The target was the probable flagellum biosynthesis repressor protein FlbT 2 from Bradyrhizobium diazoefficiens.

Target sequence: MKISLRAGERIYINGAVLRVDRKVSVELVNDVMFLLEGQIMQASDATTAMRQLYFIVQLMLMNPTDVRDASALYGQHHAALVAVCESREMLDGLVAIDELVGATRYFEALKRIRALFPVEQAILAGVATDIPFEAA

Starting nanobody, numbered sequentially along its chain: QLQLVESGGGLVQAGGSLRLSCTASGRTDAMGWFRQGPGKEREFVALIFTVNGSTYYADSVKGRFTISRDNAKNTLYLQMNSLKSEDTAVYYCAAVGADEDTGIPRIYWGKGTRVTVSS

Structure prediction before any mutation:
């Protein structure tokens, strides 16, 4: 996999934080867990329940020594989301996320959570994102 | 690195109340309480996010414990009511904050405060 990094951009790779002093292209020759600077959620952006779920799973990926305790936070937060969720698309997504987290596939879990941000946004705005029943 | 200091632990009779405090030395993104009972693994109790004050509780404490934060004092509280013998544990303050070297969020821990609930 090839990754382009801008000058000053950071990347987290398997416990290390790297910063480049100029635009570079980096090839990951083998599979490794990583997050680009733009994929790292800042706390100020964890303003919704799904973003908070992202933030918790991010802790598990970035801090291997914290996985047990972060998993406890995840479990409580995920259960709270499931308990109040009325969207089938969101429920199916939450189930898939839980399977990935249980399999320690945290990067894939983060991708699935991010894909649900527009779905959550539509729910919070009062707009259903399910199939339009008038379309014919 | 972020420092957390708990206080407020002690001996209390079943049905009683206690309030735990935890003061953080710097900025936190989230704060919470964990506890470790005799012969048990450390378990989650409650969490509060700094950005919007959202709270989450373990099922075993829901309705009895209330987590809150005083942003001006940078202090986390746990109000524990209707205490039971099974609440006996060392209670640890936890916080998510940026690592001073890397800037990456991580979990920090206090040294703990002991709560004993007698029957």
């Amino acid at each position: 996999m090839k990754i382009s990094l801008r000058a000053g951009e950071r990347i987290y790779i398997n416990g290390a934080v790297l910063r480049v002093d100029r635009k570079v292209s980096v090839e990951l020759v083998n599979d490794v867990m990583f997050l680009l600077e733009g994929q790292i959620m800042q706390a100020s952006d964890a303003t919704t329940a799904m973003r908070q779920l992202y933030f918790i799973v991010q802790l598990m990926l970035m801090n291997p020594t914290d996985v047990r305790d972060a998993s406890a936070l995840y479990g409580q937060h995920h259960a709270a989301l499931v308990a109040v969720c009325e969207s089938r698309e969101m429920l199916d997504g939450l189930v898939a996320i839980d399977e990935l987290v249980g399999a320690t596939r945290y990067f894939e879990a983060l991708k699935r959570i991010r894909a649900l941000f527009p779905v959550e946004q539509a729910i919070l705005a009062g707009v259903a994102t399910d199939i339009p029943f008038e379309a014919a | 690195q972020l420092q957390l200091v708990e206080s407020g632990g002690g001996l209390v009779q079943a049905g009683g109340s206690l309030r735990l405090s935890c003061t953080a030395s710097g900025r936190t993104d989230a704060m919470g309480w964990f506890r470790q009972g005799p012969g048990k693994e450390r378990e989650f109790v409650a969490l509060i996010f700094t950005v919007n004050g959202s709270t989450y509780y373990a099922d075993s404490v829901k309705g009895r414990f209330t987590i809150s934060r005083d942003n001006a004092k940078n202090t986390l509280y746990l109000q524990m009511n209707s205490l039971k013998s099974e609440d006996t544990a060392v209670y640890y303050c936890a916080a998510v904050g940026a690592d001073e070297d890397t800037g990456i969020p991580r979990i920090y821990w206090g040294k703990g405060t002991r709560v004993t609930v007698s029957s």

Every structure and binding effect you will meet here was computed rather than measured.

## Round 1: I107F

We began with I107F, at a binder isoleucine that rested against the target's L59 and D66. Under this swap, predicted affinity went up, and the variant became the parent, our running best. The phenylalanine kept both contacts, reached target D69 and A70, and made a backbone hydrogen bond to D66. The larger ring probably covered this helical surface more fully.

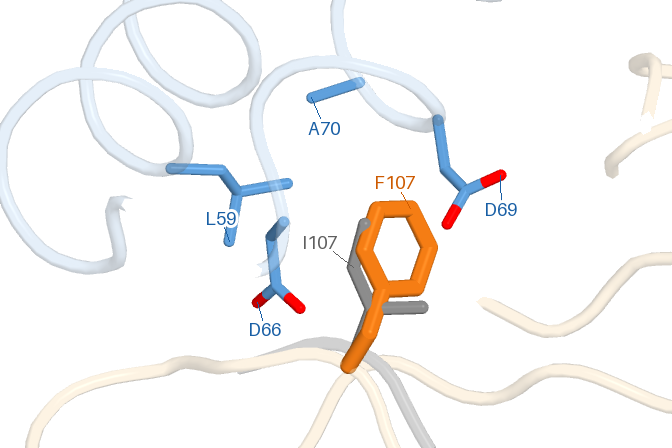
Here is I107F, with the old side chain gray, the new one orange, and target L59, D66, D69 and A70 blue. Dashes in these pictures mark polar contacts in a single prediction; only those that persist from model to model count as bonds in the text.

## Round 2: V51I+T55F+I104F

In the parent, V51 sat against target S44 and T47, T55 had no lasting partner, and I104 lay on target I40 and M62. Together, V51I+T55F+I104F made for a worse predicted binder. I51 and F55 only grazed the target, while F104 added target R10 and V17. Binder F107 lost its bond to D66 and its contact with D69, so the added bulk may have shifted the fit, though we couldn't blame any one swap.

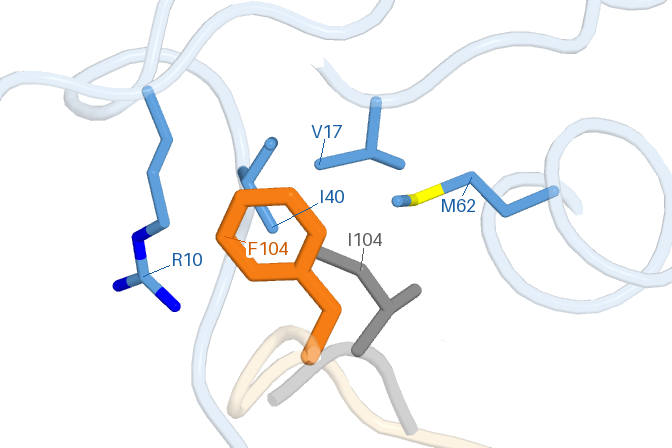
I104F appears with target R10, V17, I40 and M62.

## Round 3: R106N

R106N replaced a binder arginine that only brushed target L59, N63 and D66. The prediction was a regression from the parent. The asparagine hydrogen-bonded to N63, but binder I104 left target I40, and F107 again lost its D66 bond and D69 contact. Perhaps the arginine had helped position its neighbours.

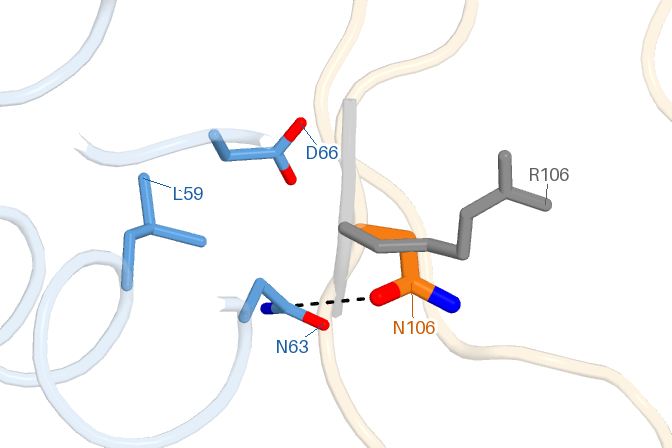
R106N appears with target L59, N63 and D66.

## Round 4: V51E

V51E put a charge where the binder's valine met target S44 and T47. With it in place, the nanobody was expected to bind more loosely. The glutamate merely skimmed that patch, and the salt bridge from binder E41 to target R68 disappeared. A carboxylate is costly to pull out of water, and this one apparently found no partner to compensate.

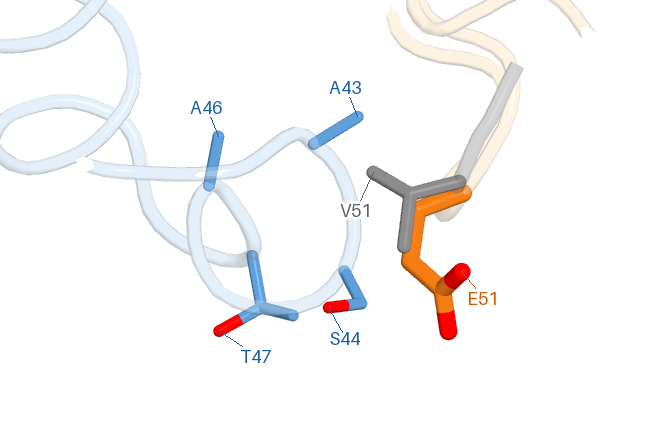
Here we see V51E with target A43, S44, A46 and T47.

## Round 5: R106L

R106L returned to the binder arginine lying lightly on target L59, N63 and D66. Under this swap, computed affinity went down. The leucine just grazed N63, and both the I104 contact with target I40 and the F107 bond to target D66 were lost. A polar and a hydrophobic replacement had now shared those losses, suggesting that arginine supported the loop's shape.

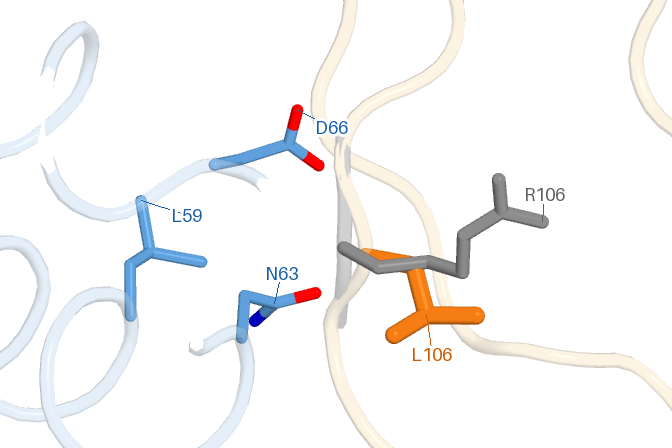
R106L is shown beside target L59, N63 and D66.

## Round 6: P105F+R106V+F107K

Binder P105 touched target F55 and bonded through its backbone to N63, R106 brushed the surface, and F107 covered target L59, D66, D69 and A70. P105F+R106V+F107K made for a far worse predicted binder. No reliable arrangement of the complex emerged, so we had no contacts to explain the drop.

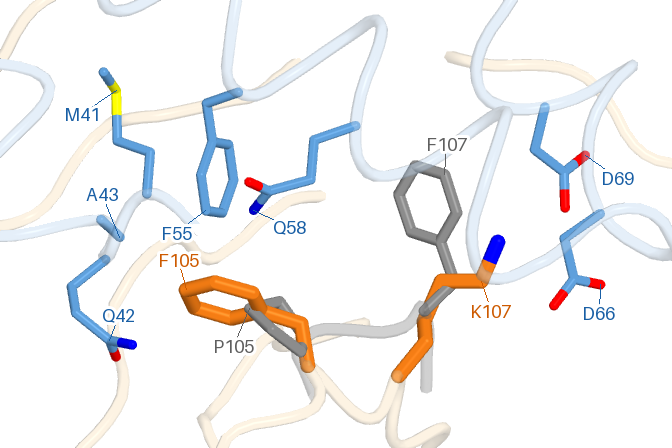
P105F+F107K is drawn with target M41, Q42, A43, F55, Q58, D66 and D69.

## Round 7: I104R+P105Y+F107K

I104R+P105Y+F107K changed the same proline and phenylalanine, along with the binder isoleucine on target I40 and M62. The modelled result was a large regression from the parent, and the binder's placement was again uncertain. Putting charges at two hydrophobic packing positions was a plausible cause, but F107K, common to both rounds, was never tried alone.

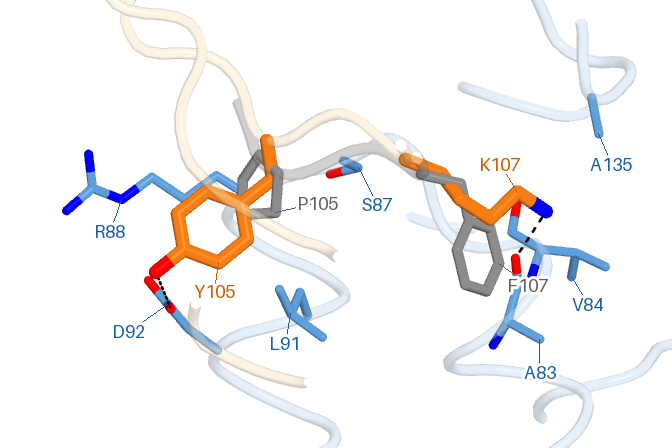
P105Y+F107K is shown with the old binder laid onto the new pose, beside target A83, V84, S87, R88, L91, D92 and A135.

## Round 8: F107L

F107L exchanged the binder ring spanning target L59, D66, D69 and A70 for a smaller hydrophobic group. Once it was in, the nanobody was predicted to bind more loosely. Leucine kept only the packing against D66. Like the original isoleucine, it seemed to lack the ring's reach.

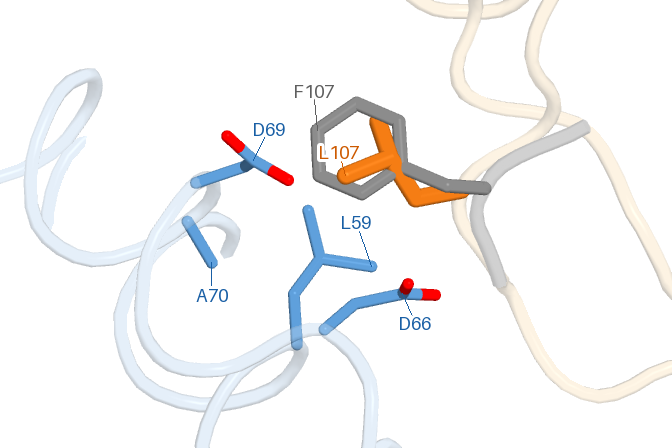
F107L appears with target L59, D66, D69 and A70.

## Round 9: F107H

F107H offered those same four target residues a different ring. Under this swap, predicted affinity fell sharply. There was no dependable pose to inspect, but histidine is smaller and more polar than phenylalanine, so the site probably needed both size and hydrophobicity.

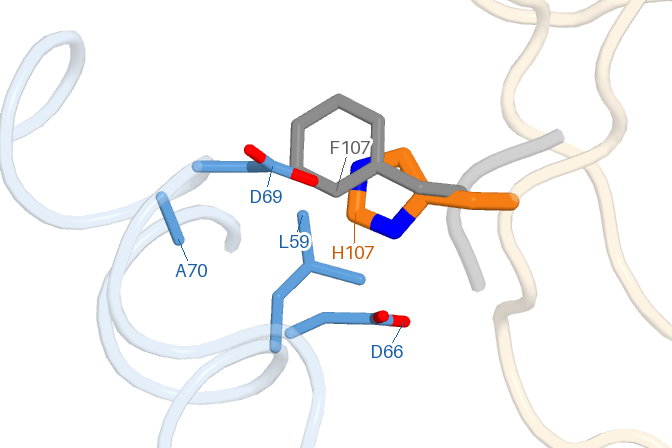
Here is F107H with target L59, D66, D69 and A70.

## Round 10: V51T+R106S+F107L

V51T+R106S+F107L altered the binder's valine on target S44 and T47, its lightly touching arginine, and its ring beside target D66. The combination made for a far worse binder in the prediction. T51 hydrogen-bonded to target Q52 and the A46 backbone, but binder Y56 lost its own Q52 bond. S106 made only glancing contact, and L107 held only D66. F107L had hurt less alone, so one or both companions likely added to the damage.

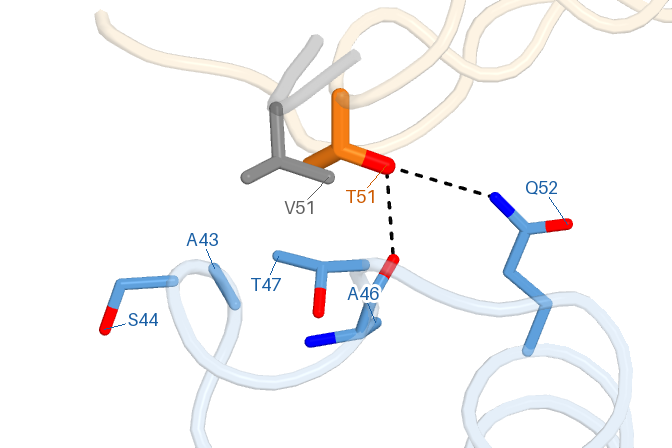
V51T is drawn with target A43, S44, A46, T47 and Q52.

## Round 11: P105D

P105D replaced the binder proline that leaned on target F55 and bonded through its backbone to N63. The computed result was an improvement, and this became the parent. Aspartate kept both interactions, while binder F107 lost target L59, so the contacts didn't explain the gain.

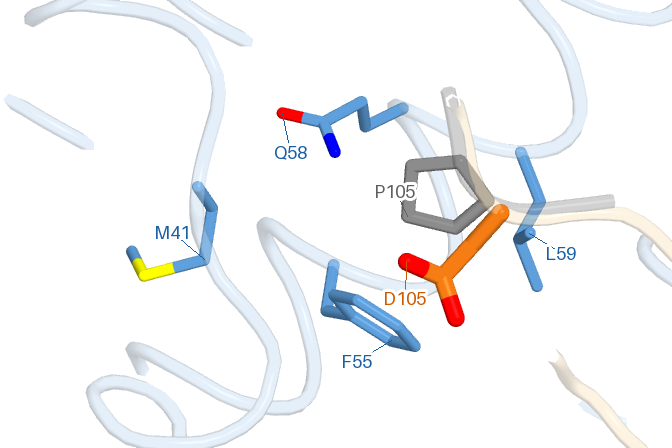
P105D appears with target M41, F55, Q58 and L59.

## Round 12: T102L

T102L changed a binder threonine that touched target V17 and made a backbone hydrogen bond to R10. With leucine there, the nanobody was expected to bind about as before, so the parent stayed. The V17 contact survived and the R10 bond went, perhaps offset by new contacts from binder N52 to target F133 and E134.

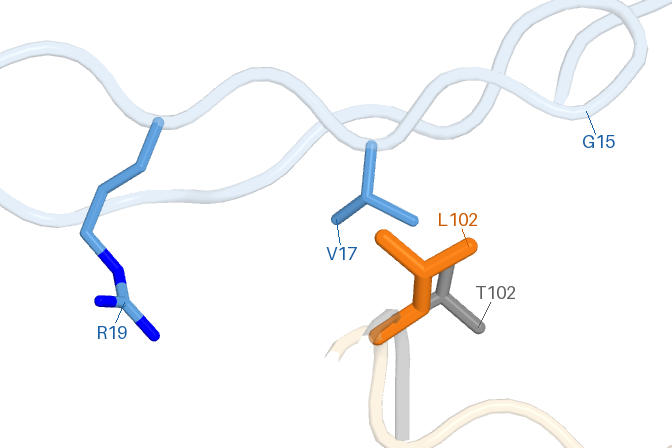
Here we see T102L with target G15, V17 and R19.

## Round 13: T50L+G97A+A98E

T50L+G97A+A98E involved three binder residues with no stable hold on the target. Under these swaps, predicted affinity rose slightly, and all three were carried forward. L50 and A97 still had no steady partner, and E98 only grazed target Q42. A backbone bond to target Q76 passed from binder D59 to Y57. The benefit may have been indirect, and no single swap could take credit.

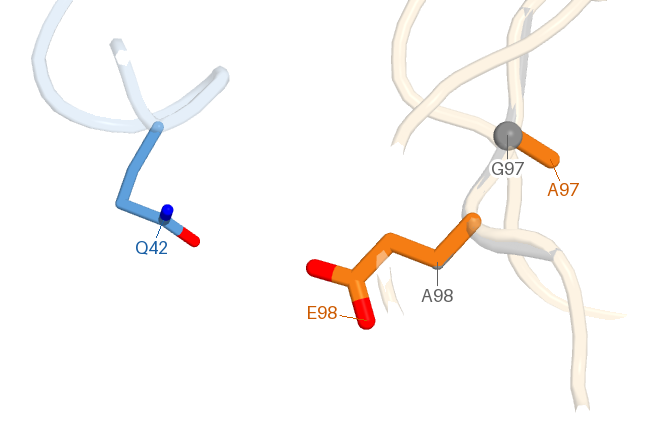
G97A+A98E is shown with target Q42.

## Round 14: D105P

D105P restored proline where the binder's aspartate met target F55 and N63. It made for an essentially unchanged predicted binder, and the parent kept D105. Both interactions persisted. Aspartate's earlier advantage may therefore have depended on the surrounding sequence.

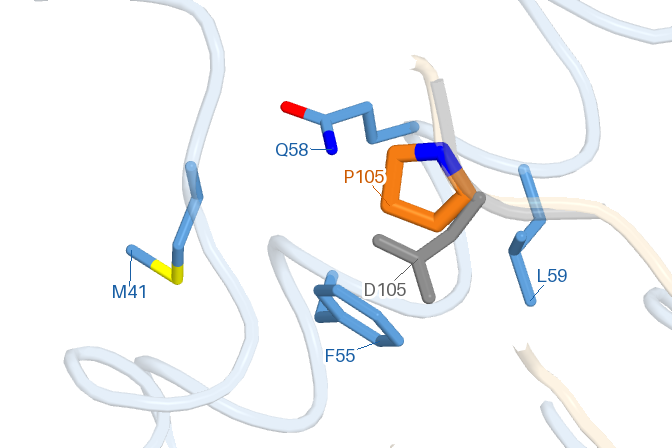
D105P appears with target M41, F55, Q58 and L59.

## Round 15: E98R

E98R reversed the charge of the binder residue grazing target Q42. The prediction showed no real change from the parent, which kept E98. Arginine hydrogen-bonded to Q42 but also approached the target's positive R10, so attraction and repulsion may have cancelled.

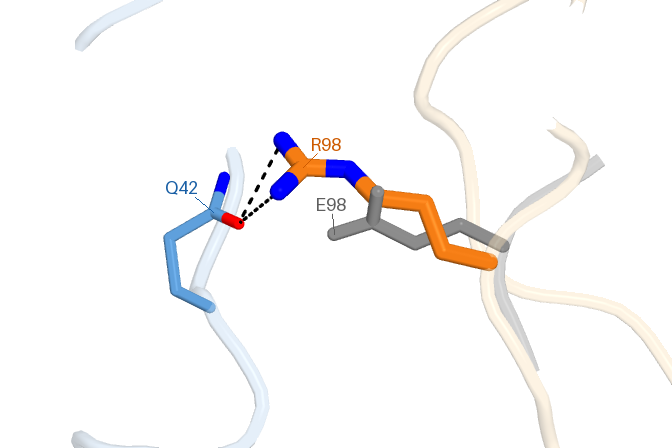
E98R is drawn with target Q42.

## What the predictions favored

The best design came from round 13 and carried T50L+G97A+A98E+P105D+I107F. It was predicted to bind far better than the start.

Its sequence was: QLQLVESGGGLVQAGGSLRLSCTASGRTDAMGWFRQGPGKEREFVALIFLVNGSTYYADSVKGRFTISRDNAKNTLYLQMNSLKSEDTAVYYCAAVAEDEDTGIDRFYWGKGTRVTVSS

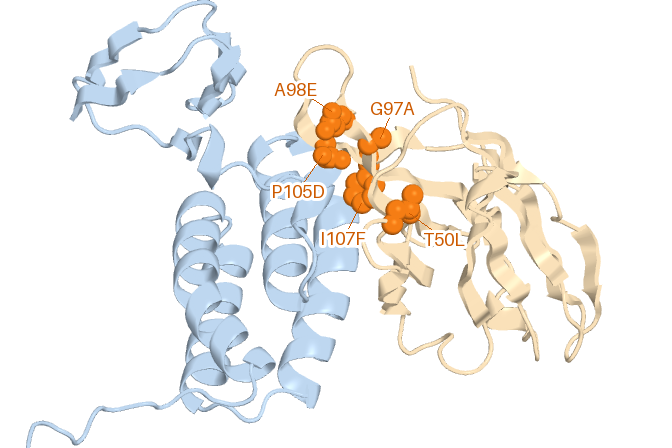
The whole final complex is shown with the target pale blue, the binder pale orange, and side chains that differ from the start as orange spheres.

So what did this target want? The clearest predicted preference was a large hydrophobic ring at binder position 107, against target D66, D69 and A70. Phenylalanine outranked isoleucine, leucine and especially histidine. Hydrophobic packing continued with binder F49 and V96 around target F55, I104 on target V17, I40 and M62, and F44 and L47 on target L73. Binder N52 and Y56 hydrogen-bonded to target Q52, while binder E41 and R42 formed salt bridges with target R68 and D69. Of these supporting positions only 104 was varied, and never alone.

The predictions also favored valine over glutamate at binder position 51, and arginine at 106 despite its light contact. They left some freedom at 98 and 102, and accepted aspartate or proline at 105. What they argued against was a negative charge at 51, giving up R106, and anything smaller or more polar than phenylalanine at 107.